Engineer: The target is a cupin domain-containing protein from Gammaproteobacteria, possibly just one domain of it. Its site combines largely hydrophobic strands with loops rich in acidic residues.

The target sequence is: MSLTLNNKEIISTETGLHVSEIDLTNYIPNIPFELSQFIVDVGGYSPDEFHDEREIWIITSGSGQLTYKGVVCDLKAGQAVKFDPNEVHTIKNTGKQILSVISIWWKDK

The starting minibinder, 72 residues long, is: MSELERLIEEFNRVFKRLYPYVGPTAKNAIKAVFMTAVNAGNVEELKKLVEFVKRRLERAEAEEAAAEAAQQ

Predicted complex (target, then binder):
Amino acid sequence: MSLTLNNKEIISTETGLHVSEIDLTNYIPNIPFELSQFIVDVGGYSPDEFHDEREIWIITSGSGQLTYKGVVCDLKAGQAVKFDPNEVHTIKNTGKQILSVISIWWKDK
Amino acid sequence: MSELERLIEEFNRVFKRLYPYVGPTAKNAIKAVFMTAVNAGNVEELKKLVEFVKRRLERAEAEEAAAEAAQQ
């Protein structure tokens, strides 16, 4: 018996982004959100993200530079950020260690 | 039709079906890998990506079918 939730297959980009989904629906029925986990290699970055899902990022380790709504700000472990739907956002690992993020996402309707 | 063109068509067909089962960061990562492979004409990487999205779709559909059966 495993007490931990399973990650699905990782997809990796040339920009140093590595993403997996965390399997919730087999363990918690009717959960109103989904979880993704991603890491960004040192000097790497996520592609510009544009989507209609609502999303929260929670920084779990490292630090990075977020660009969102024309604003650039630094984020570090322990901080969270909320994204409005269909607003472009991206994060770059400007630190010296792996940037790790949990994404919580859902559709409004 | 070239092998590259065939793989592009296959990717688009499978990814359209996969789209509702994956999160926004994964969607954008998959699209980025696709565009990089297509722009480079990298048939081998595109084959790997098509296999990846097919495996994810098969898993997603199997999980959905199992969940529906369990409600009866």
């Amino acid at each position: 018996m495993s007490l931990t939730l399973n990650n699905k297959e990782i997809i990796s980009t040339e920009t140093g982004l590595h993403v997996s989904e965390i399997d919730l629906t087999n363990y918690i029925p009717n959960i109103p959100f989904e979880l993704s986990q991603f890491i960004v290699d040192v000097g790497g970055y996520s592609p510009d993200e544009f989507h209609d899902e609502r999303e929260i990022w929670i920084i779990t380790s490292g630090s990075g530079q977020l660009t969102y709504k024309g604003v650039v700000c630094d984020l570090k472990a322990g901080q969270a950020v909320k994204f409005d739907p269909n607003e472009v956002h991206t994060i770059k690992n400007t630190g010296k260690q792996i940037l790790s993020v949990i994404s919580i996402w859902w559709k409004d309707k | 039709m070239s092998e590259l063109e065939r793989l592009i068509e296959e990717f688009n067909r499978v990814f359209k079906r996969l789209y509702p089962y994956v999160g926004p960061t994964a969607k954008n990562a998959i699209k980025a890998v696709f565009m990089t492979a297509v722009n480079a004409g990298n048939v081998e990487e595109l084959k790997k990506l098509v296999e990846f999205v097919k495996r994810r779709l098969e898993r997603a559909e199997a999980e959905e079918a199992a969940a529906e059966a369990a409600q009866q």

How do they meet?

Analyst: Every structure and binding outcome here comes from prediction, with nothing measured. The binder's second helix supplies most of the interface. Its Pro24 rests against target His51, Glu53 and Trp105, its Thr25 meets target Val19, Phe38, Glu49 and Glu55, and its Lys27 pairs with target Glu53. The third helix lies along target Lys8, Glu9 and Ile11.

Engineer: With that as the working design, what does editing the binder's proline 24 to valine do?

Analyst: It is predicted to be deleterious. Proline fits against the rings of target His51 and Trp105, whereas the valine design has no reliable placement. Proline's compact ring may both fit this spot and steady the start of the helix, and it stays.

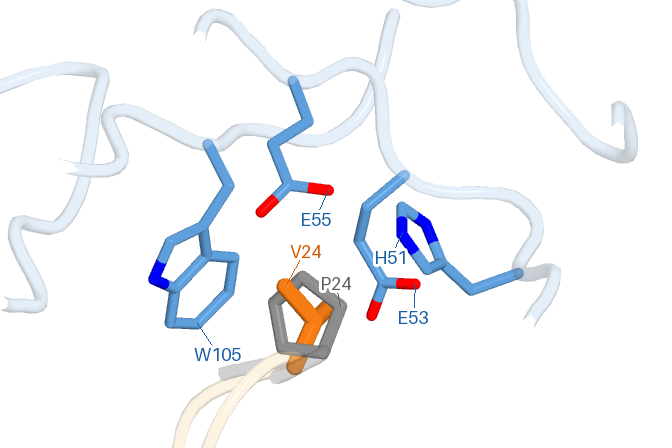
Proline 24 to valine, with the old side chain in gray, the new one in orange, and target His51, Glu53, Glu55 and Trp105 in blue. Dashes in these pictures mark polar contacts in a single prediction; only those that persist from model to model count as bonds in the text.

Engineer: What about valine 22 to isoleucine, lysine 27 to arginine and arginine 59 to glutamine?

Analyst: Together they are predicted to be neutral. Binder Ile22 only grazes target Glu21 and Trp105, Arg27 preserves the salt bridge to target Glu53, and Gln59 gives up the one to target Glu9. Gains and losses elsewhere may balance, and the working design is unchanged.

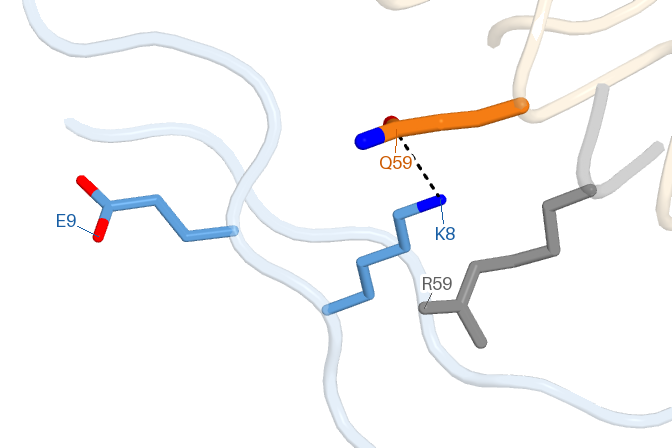
Arginine 59 to glutamine, with target Lys8 and Glu9.

Engineer: And lysine 27 to arginine alone?

Analyst: That is also predicted to be neutral. Either positive side chain pairs with target Glu53, so arginine seems to offer nothing extra, and lysine remains.

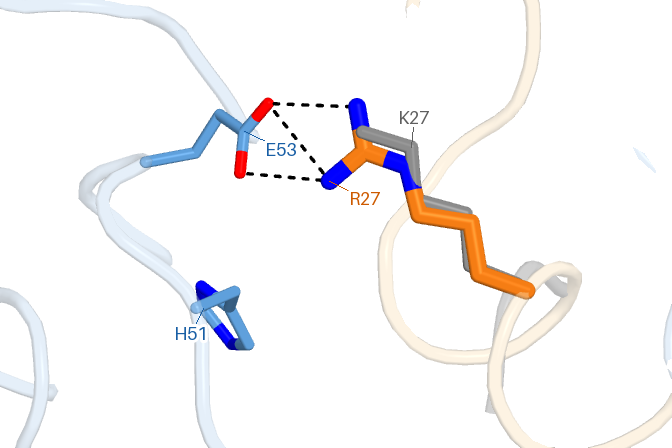
Lysine 27 to arginine, beside target His51 and Glu53.

Engineer: How does asparagine 12 to lysine fare?

Analyst: The design is expected to bind about as well as before. This position is in the binder's first helix, and neither side chain makes lasting contact with the target. The edit is not kept.

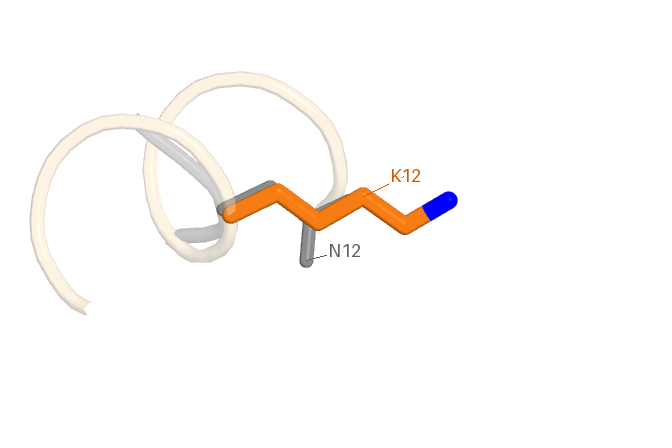
Asparagine 12 to lysine, with no target residue near enough to draw.

Engineer: What happens with glycine 23 to glutamine?

Analyst: This design is expected to be a weaker binder. Gly23 sits in the binder's loop just before the second helix, brushing target Glu21 and Trp105. With glutamine, the binding arrangement becomes uncertain. The loop may need glycine's small size or backbone freedom, and glycine stays.

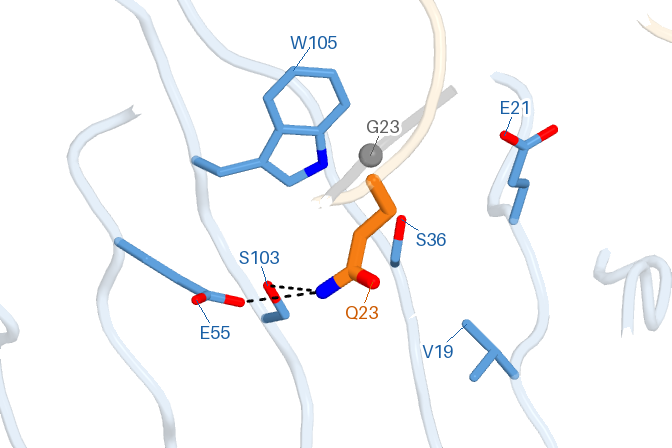
Glycine 23 to glutamine, among target residues including Val19, Glu21 and Trp105.

Engineer: Suppose we combine valine 22 to isoleucine, alanine 32 to histidine and threonine 36 to valine.

Analyst: The combination is predicted to be beneficial, and it becomes the working design. In the second helix, Ala32 hardly reaches target Thr13 and Pro47, while histidine lies against both and hydrogen-bonds to target Glu14. Binder Ile22 now presses on target Glu21, though Val36 has less contact with target Glu14 than threonine does. A ring that can donate a hydrogen bond plausibly suits this acidic edge, but no design isolates histidine's share.

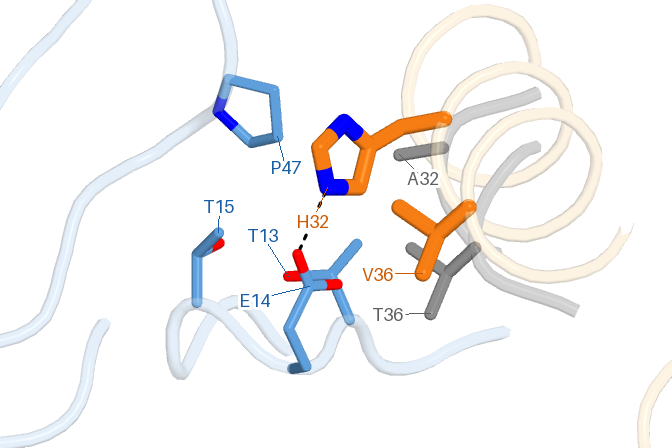
Alanine 32 to histidine and threonine 36 to valine, with target Thr13, Glu14, Thr15 and Pro47.

Engineer: From there, what about alanine 29 to glutamate, phenylalanine 52 to valine and glutamate 63 to glutamine?

Analyst: That is expected to be a much weaker binder, with no dependable docking, so none of them is kept. Binder Ala29 faces target Ile11, Leu17 and Val19, a greasy setting where a charge could be costly. Valine may also forfeit Phe52's packing on target Ile10 and Ile11. Gln63 removes a negative charge near target Asp23, which should help in principle, but the effects cannot be separated.

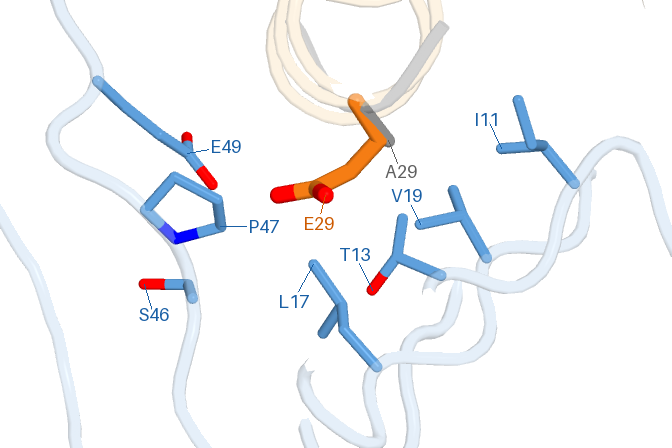
Alanine 29 to glutamate, with target residues including Ile11, Thr13, Leu17 and Val19.

Engineer: What does arginine 59 to glutamine do by itself?

Analyst: Here it is predicted to be neutral. In the third helix, a glancing contact with target Lys8 becomes a hydrogen bond, while binder Arg56 loses its salt bridge to target Glu21. Those changes may cancel, and the edit is not adopted.

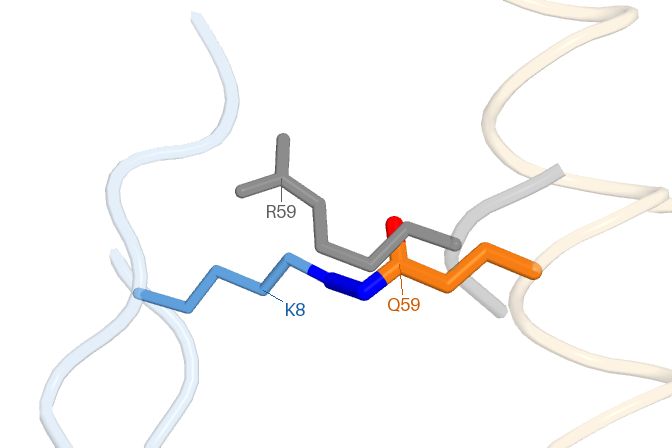
Arginine 59 to glutamine, next to target Lys8.

Engineer: And lysine 27 to arginine on this working design?

Analyst: Predicted binding is again about the same. The salt bridge to target Glu53 persists, and binder Asn28 gains hydrogen bonds to the backbone of target Pro47 and Asp48. Those additions bring no evident advantage, so lysine stays.

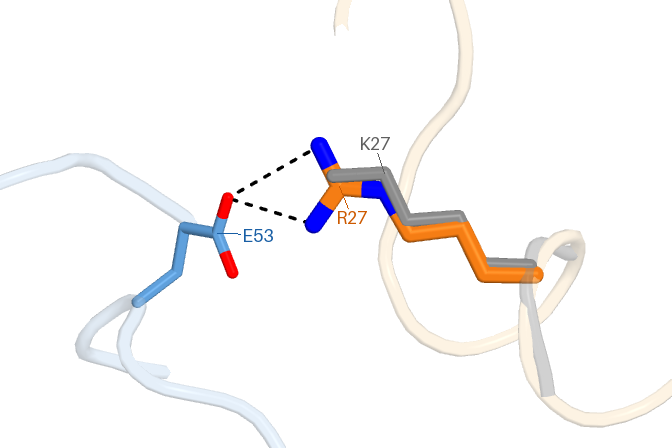
Lysine 27 to arginine, with target Glu53.

Engineer: How about alanine 26 to leucine?

Analyst: This is expected to be a stronger binder, and leucine joins the working design. In the second helix, alanine touches target Ile10, whereas leucine lies across target Val19 and Glu21. The larger hydrophobic side chain probably covers that strand more fully. Elsewhere, the backbone of binder Pro20 gains a hydrogen bond to target Lys107, and binder Phe52 trades target Ile10 for Glu9.

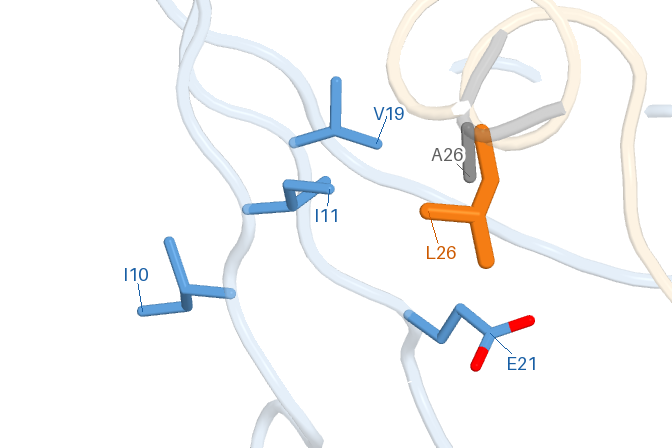
Alanine 26 to leucine, with target Ile10, Ile11, Val19 and Glu21.

Engineer: What comes of isoleucine 22 to threonine, alanine 29 to glutamate and arginine 59 to phenylalanine?

Analyst: They are predicted to be strongly deleterious and are dropped. No trustworthy complex emerges. Binder Ile22 has only light contacts to lose, but phenylalanine cannot replace Arg59's salt bridge to target Glu21. Glu29 would again bring a charge toward target Ile11, Leu17 and Val19. That recurrence makes it a suspect, although it comes with other edits both times.

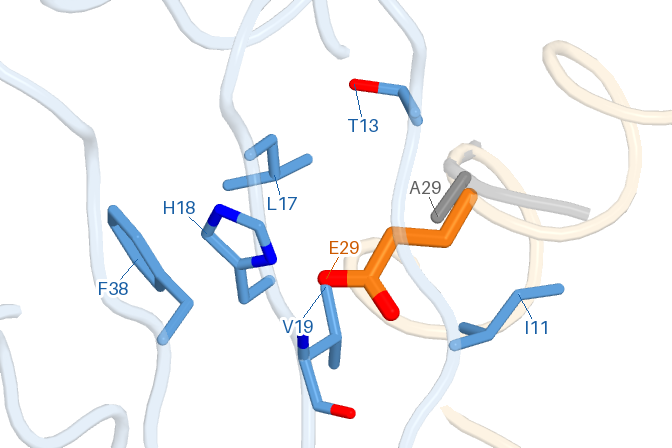
Alanine 29 to glutamate, overlaid on the earlier design's pose, with target residues including Ile11, Leu17, Val19 and Phe38.

Engineer: And threonine 25 to phenylalanine?

Analyst: The result is expected to be a far weaker binder. Threonine nestles against target Val19 and Phe38 while hydrogen-bonding to target Glu49. With phenylalanine, the binder has no convincing position. The ring is probably too large for this recess, and it lacks threonine's hydroxyl. Thr25 stays.

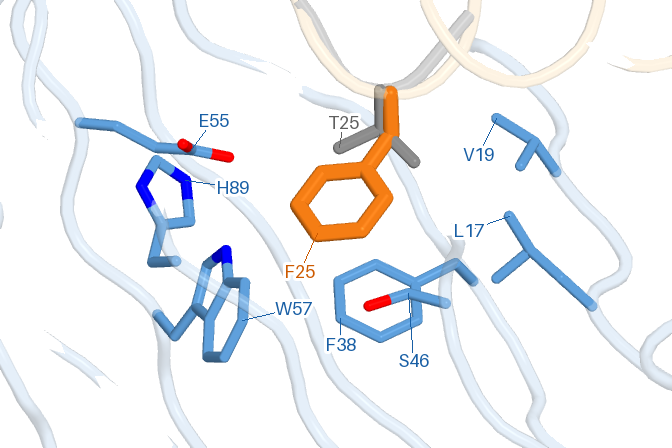
Threonine 25 to phenylalanine, among target residues including Val19, Phe38, Glu55 and Trp57.

Engineer: What does arginine 59 to glutamine do now that the binder has Leu26?

Analyst: Now it is predicted to be beneficial, and it enters the working design. Here arginine bridges to target Glu21 but also sits close to the positive target Lys8. Glutamine gives up the bridge and keeps the Lys8 contact without repulsion, while the backbone of binder Gly23 gains a hydrogen bond to target Glu21. The earlier designs show no such repulsion at position 59, which may explain the different outcome. That account is incomplete, since binder Arg56 now brings its own charge near target Lys8.

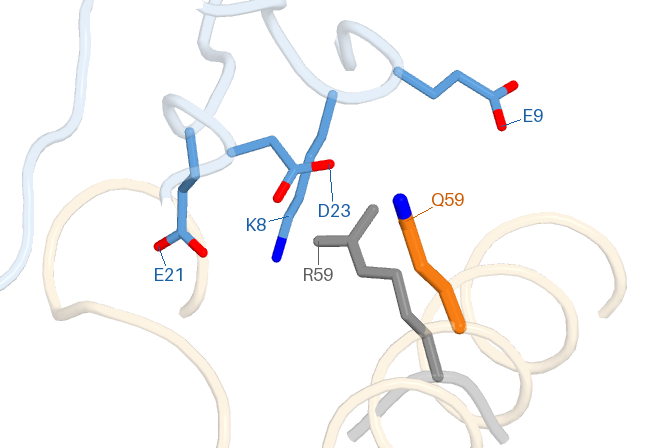
Arginine 59 to glutamine, with target Lys8, Glu9, Glu21 and Asp23.

Engineer: What about glutamate 58 to alanine?

Analyst: It is predicted to be neutral and is left out. Neither residue at this third-helix position engages the target consistently. Packing against target Glu14 merely shifts from binder Val36 to His32.

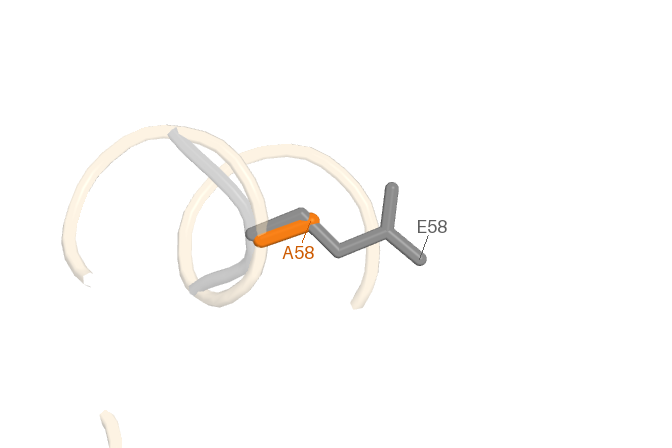
Glutamate 58 to alanine, with no target residue within drawing range.

Engineer: How do glycine 23 to methionine, phenylalanine 52 to tyrosine and glutamine 59 to isoleucine fare?

Analyst: The set is predicted to be highly deleterious and is discarded. In the working design, Gly23 bonds to target Glu21, Phe52 rests on target Glu9 and Ile11, and Gln59 meets target Lys8. The new design has no clear binding mode. Crowding at position 23 would agree with the earlier glutamine result there, though the other edits may contribute.

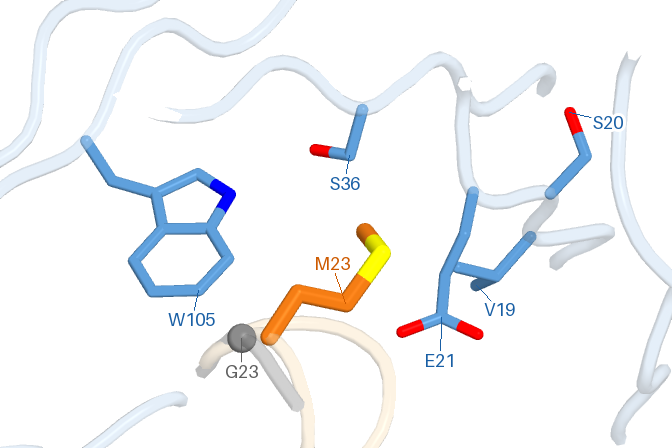
Glycine 23 to methionine, with target Val19, Ser20, Glu21, Ser36 and Trp105.

Engineer: And lysine 47 to arginine?

Analyst: No real change in binding is expected. The edit preserves the charge at a third-helix position with no persistent target contact before or after. The working design keeps lysine.

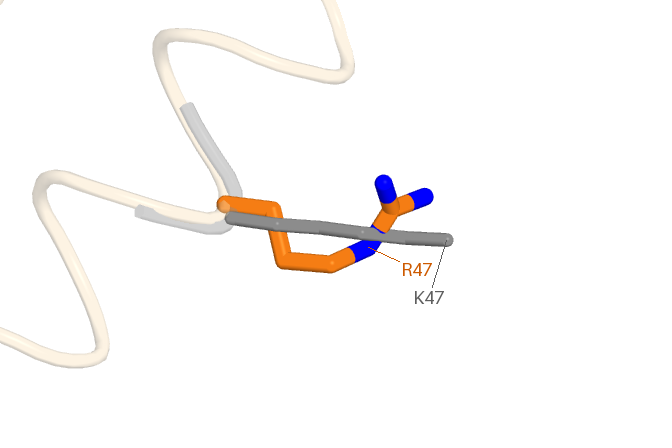
Lysine 47 to arginine, with no target residue close enough to show.

Engineer: What about leucine 26 to methionine, lysine 27 to isoleucine and asparagine 28 to alanine?

Analyst: Overall they are predicted to be neutral, and none is carried forward. Methionine keeps leucine's contacts and also reaches target Ile11 and Ser20. Isoleucine loses the salt bridge to target Glu53, and alanine loses the hydrogen bonds to the backbone of target Pro47 and Asp48. Broader packing may offset those losses, or the polar contacts may simply contribute little.

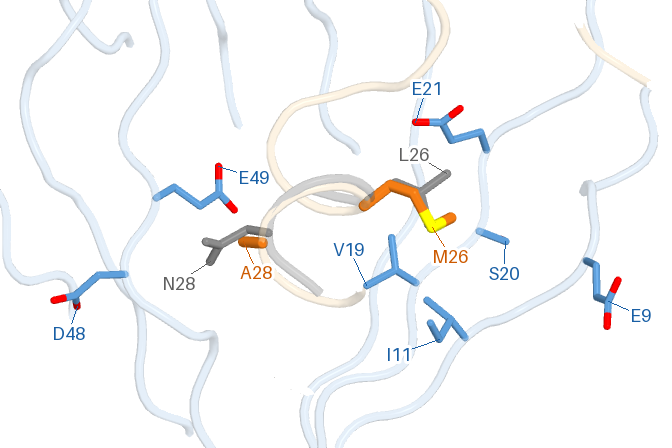
Leucine 26 to methionine and asparagine 28 to alanine, with target residues including Ile11, Val19, Glu21, Asp48 and Glu49.

Engineer: What does valine 53 to alanine do?

Analyst: This design is expected to be a comparable binder. Unlike its third-helix neighbor Phe52, position 53 has no regular contact with the target, whichever residue it holds. Valine remains.

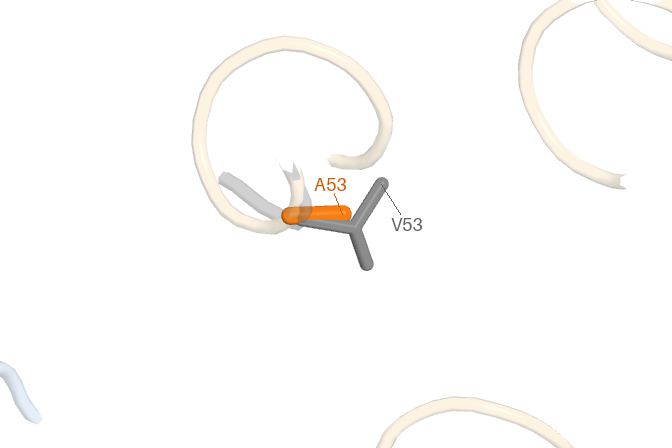
Valine 53 to alanine, with no target residue near enough to appear.

Engineer: And proline 24 to tyrosine, valine 33 to tryptophan and arginine 56 to aspartate?

Analyst: That design is expected to be a much weaker binder and is set aside. It cannot be placed reliably, so any explanation rests on the old contacts. Large rings replace Pro24, against target His51 and Trp105, and Val33, against target Ile11 and Thr13, and may not fit. Aspartate would also turn Arg56's attraction to target Glu21 into repulsion. No single edit can take the blame.

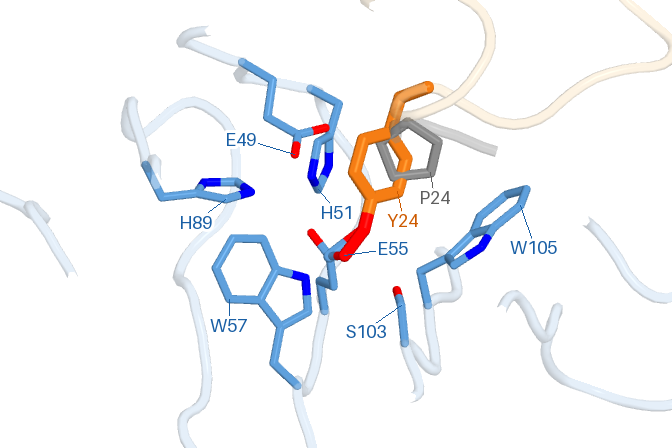
Proline 24 to tyrosine, among target residues including His51, Glu55, Trp57 and Trp105.

Engineer: Which design is best overall?

Analyst: It is the working design carrying valine 22 to isoleucine, alanine 26 to leucine, alanine 32 to histidine, threonine 36 to valine and arginine 59 to glutamine. It is expected to be a far stronger binder than the start, and its interface is predicted with confidence.

Its sequence is: MSELERLIEEFNRVFKRLYPYIGPTLKNAIKHVFMVAVNAGNVEELKKLVEFVKRRLEQAEAEEAAAEAAQQ

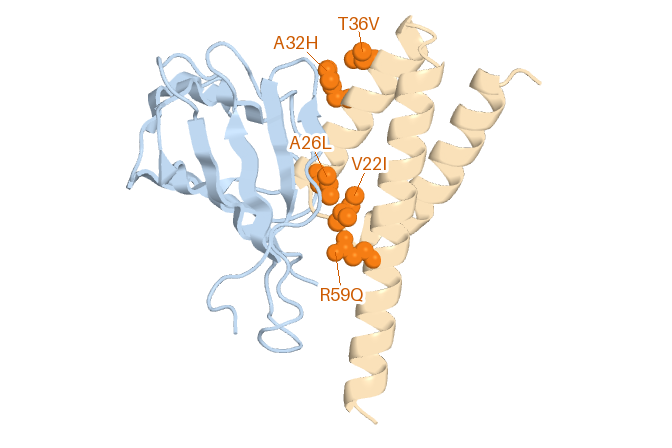
The whole final complex, with the target in pale blue, the binder in pale orange and side chains that differ from the start as orange spheres.

Engineer: So what does this target want from a binder?

Analyst: The predictions favor compact residues where the binder's second helix begins: Gly23 beside target Glu21, Pro24 against target His51 and Trp105, and Thr25 on target Val19 and Phe38 with its hydroxyl near a glutamate. Binder position 26 has room for more, and favors leucine over alanine on the strand bearing target Val19.

Farther along, they favor binder His32 at target Glu14 and Pro47, though only as a group with Ile22 and Val36. Hydrophobic Val33 and Phe52 of the binder cover target Ile11. Its Arg55 and Arg56 pair with target Glu9 and Glu21, while uncharged Gln59 is preferred beside target Lys8 once Leu26 is present. Binder position 27 accepts lysine or arginine, and the edits away from the interface make little predicted difference.

The predictions argue against replacing the binder's Gly23 or Pro24, or putting a large ring at position 25. On the less certain evidence of combined edits, they also disfavor a negative charge at binder position 29, which faces the target's hydrophobic strands.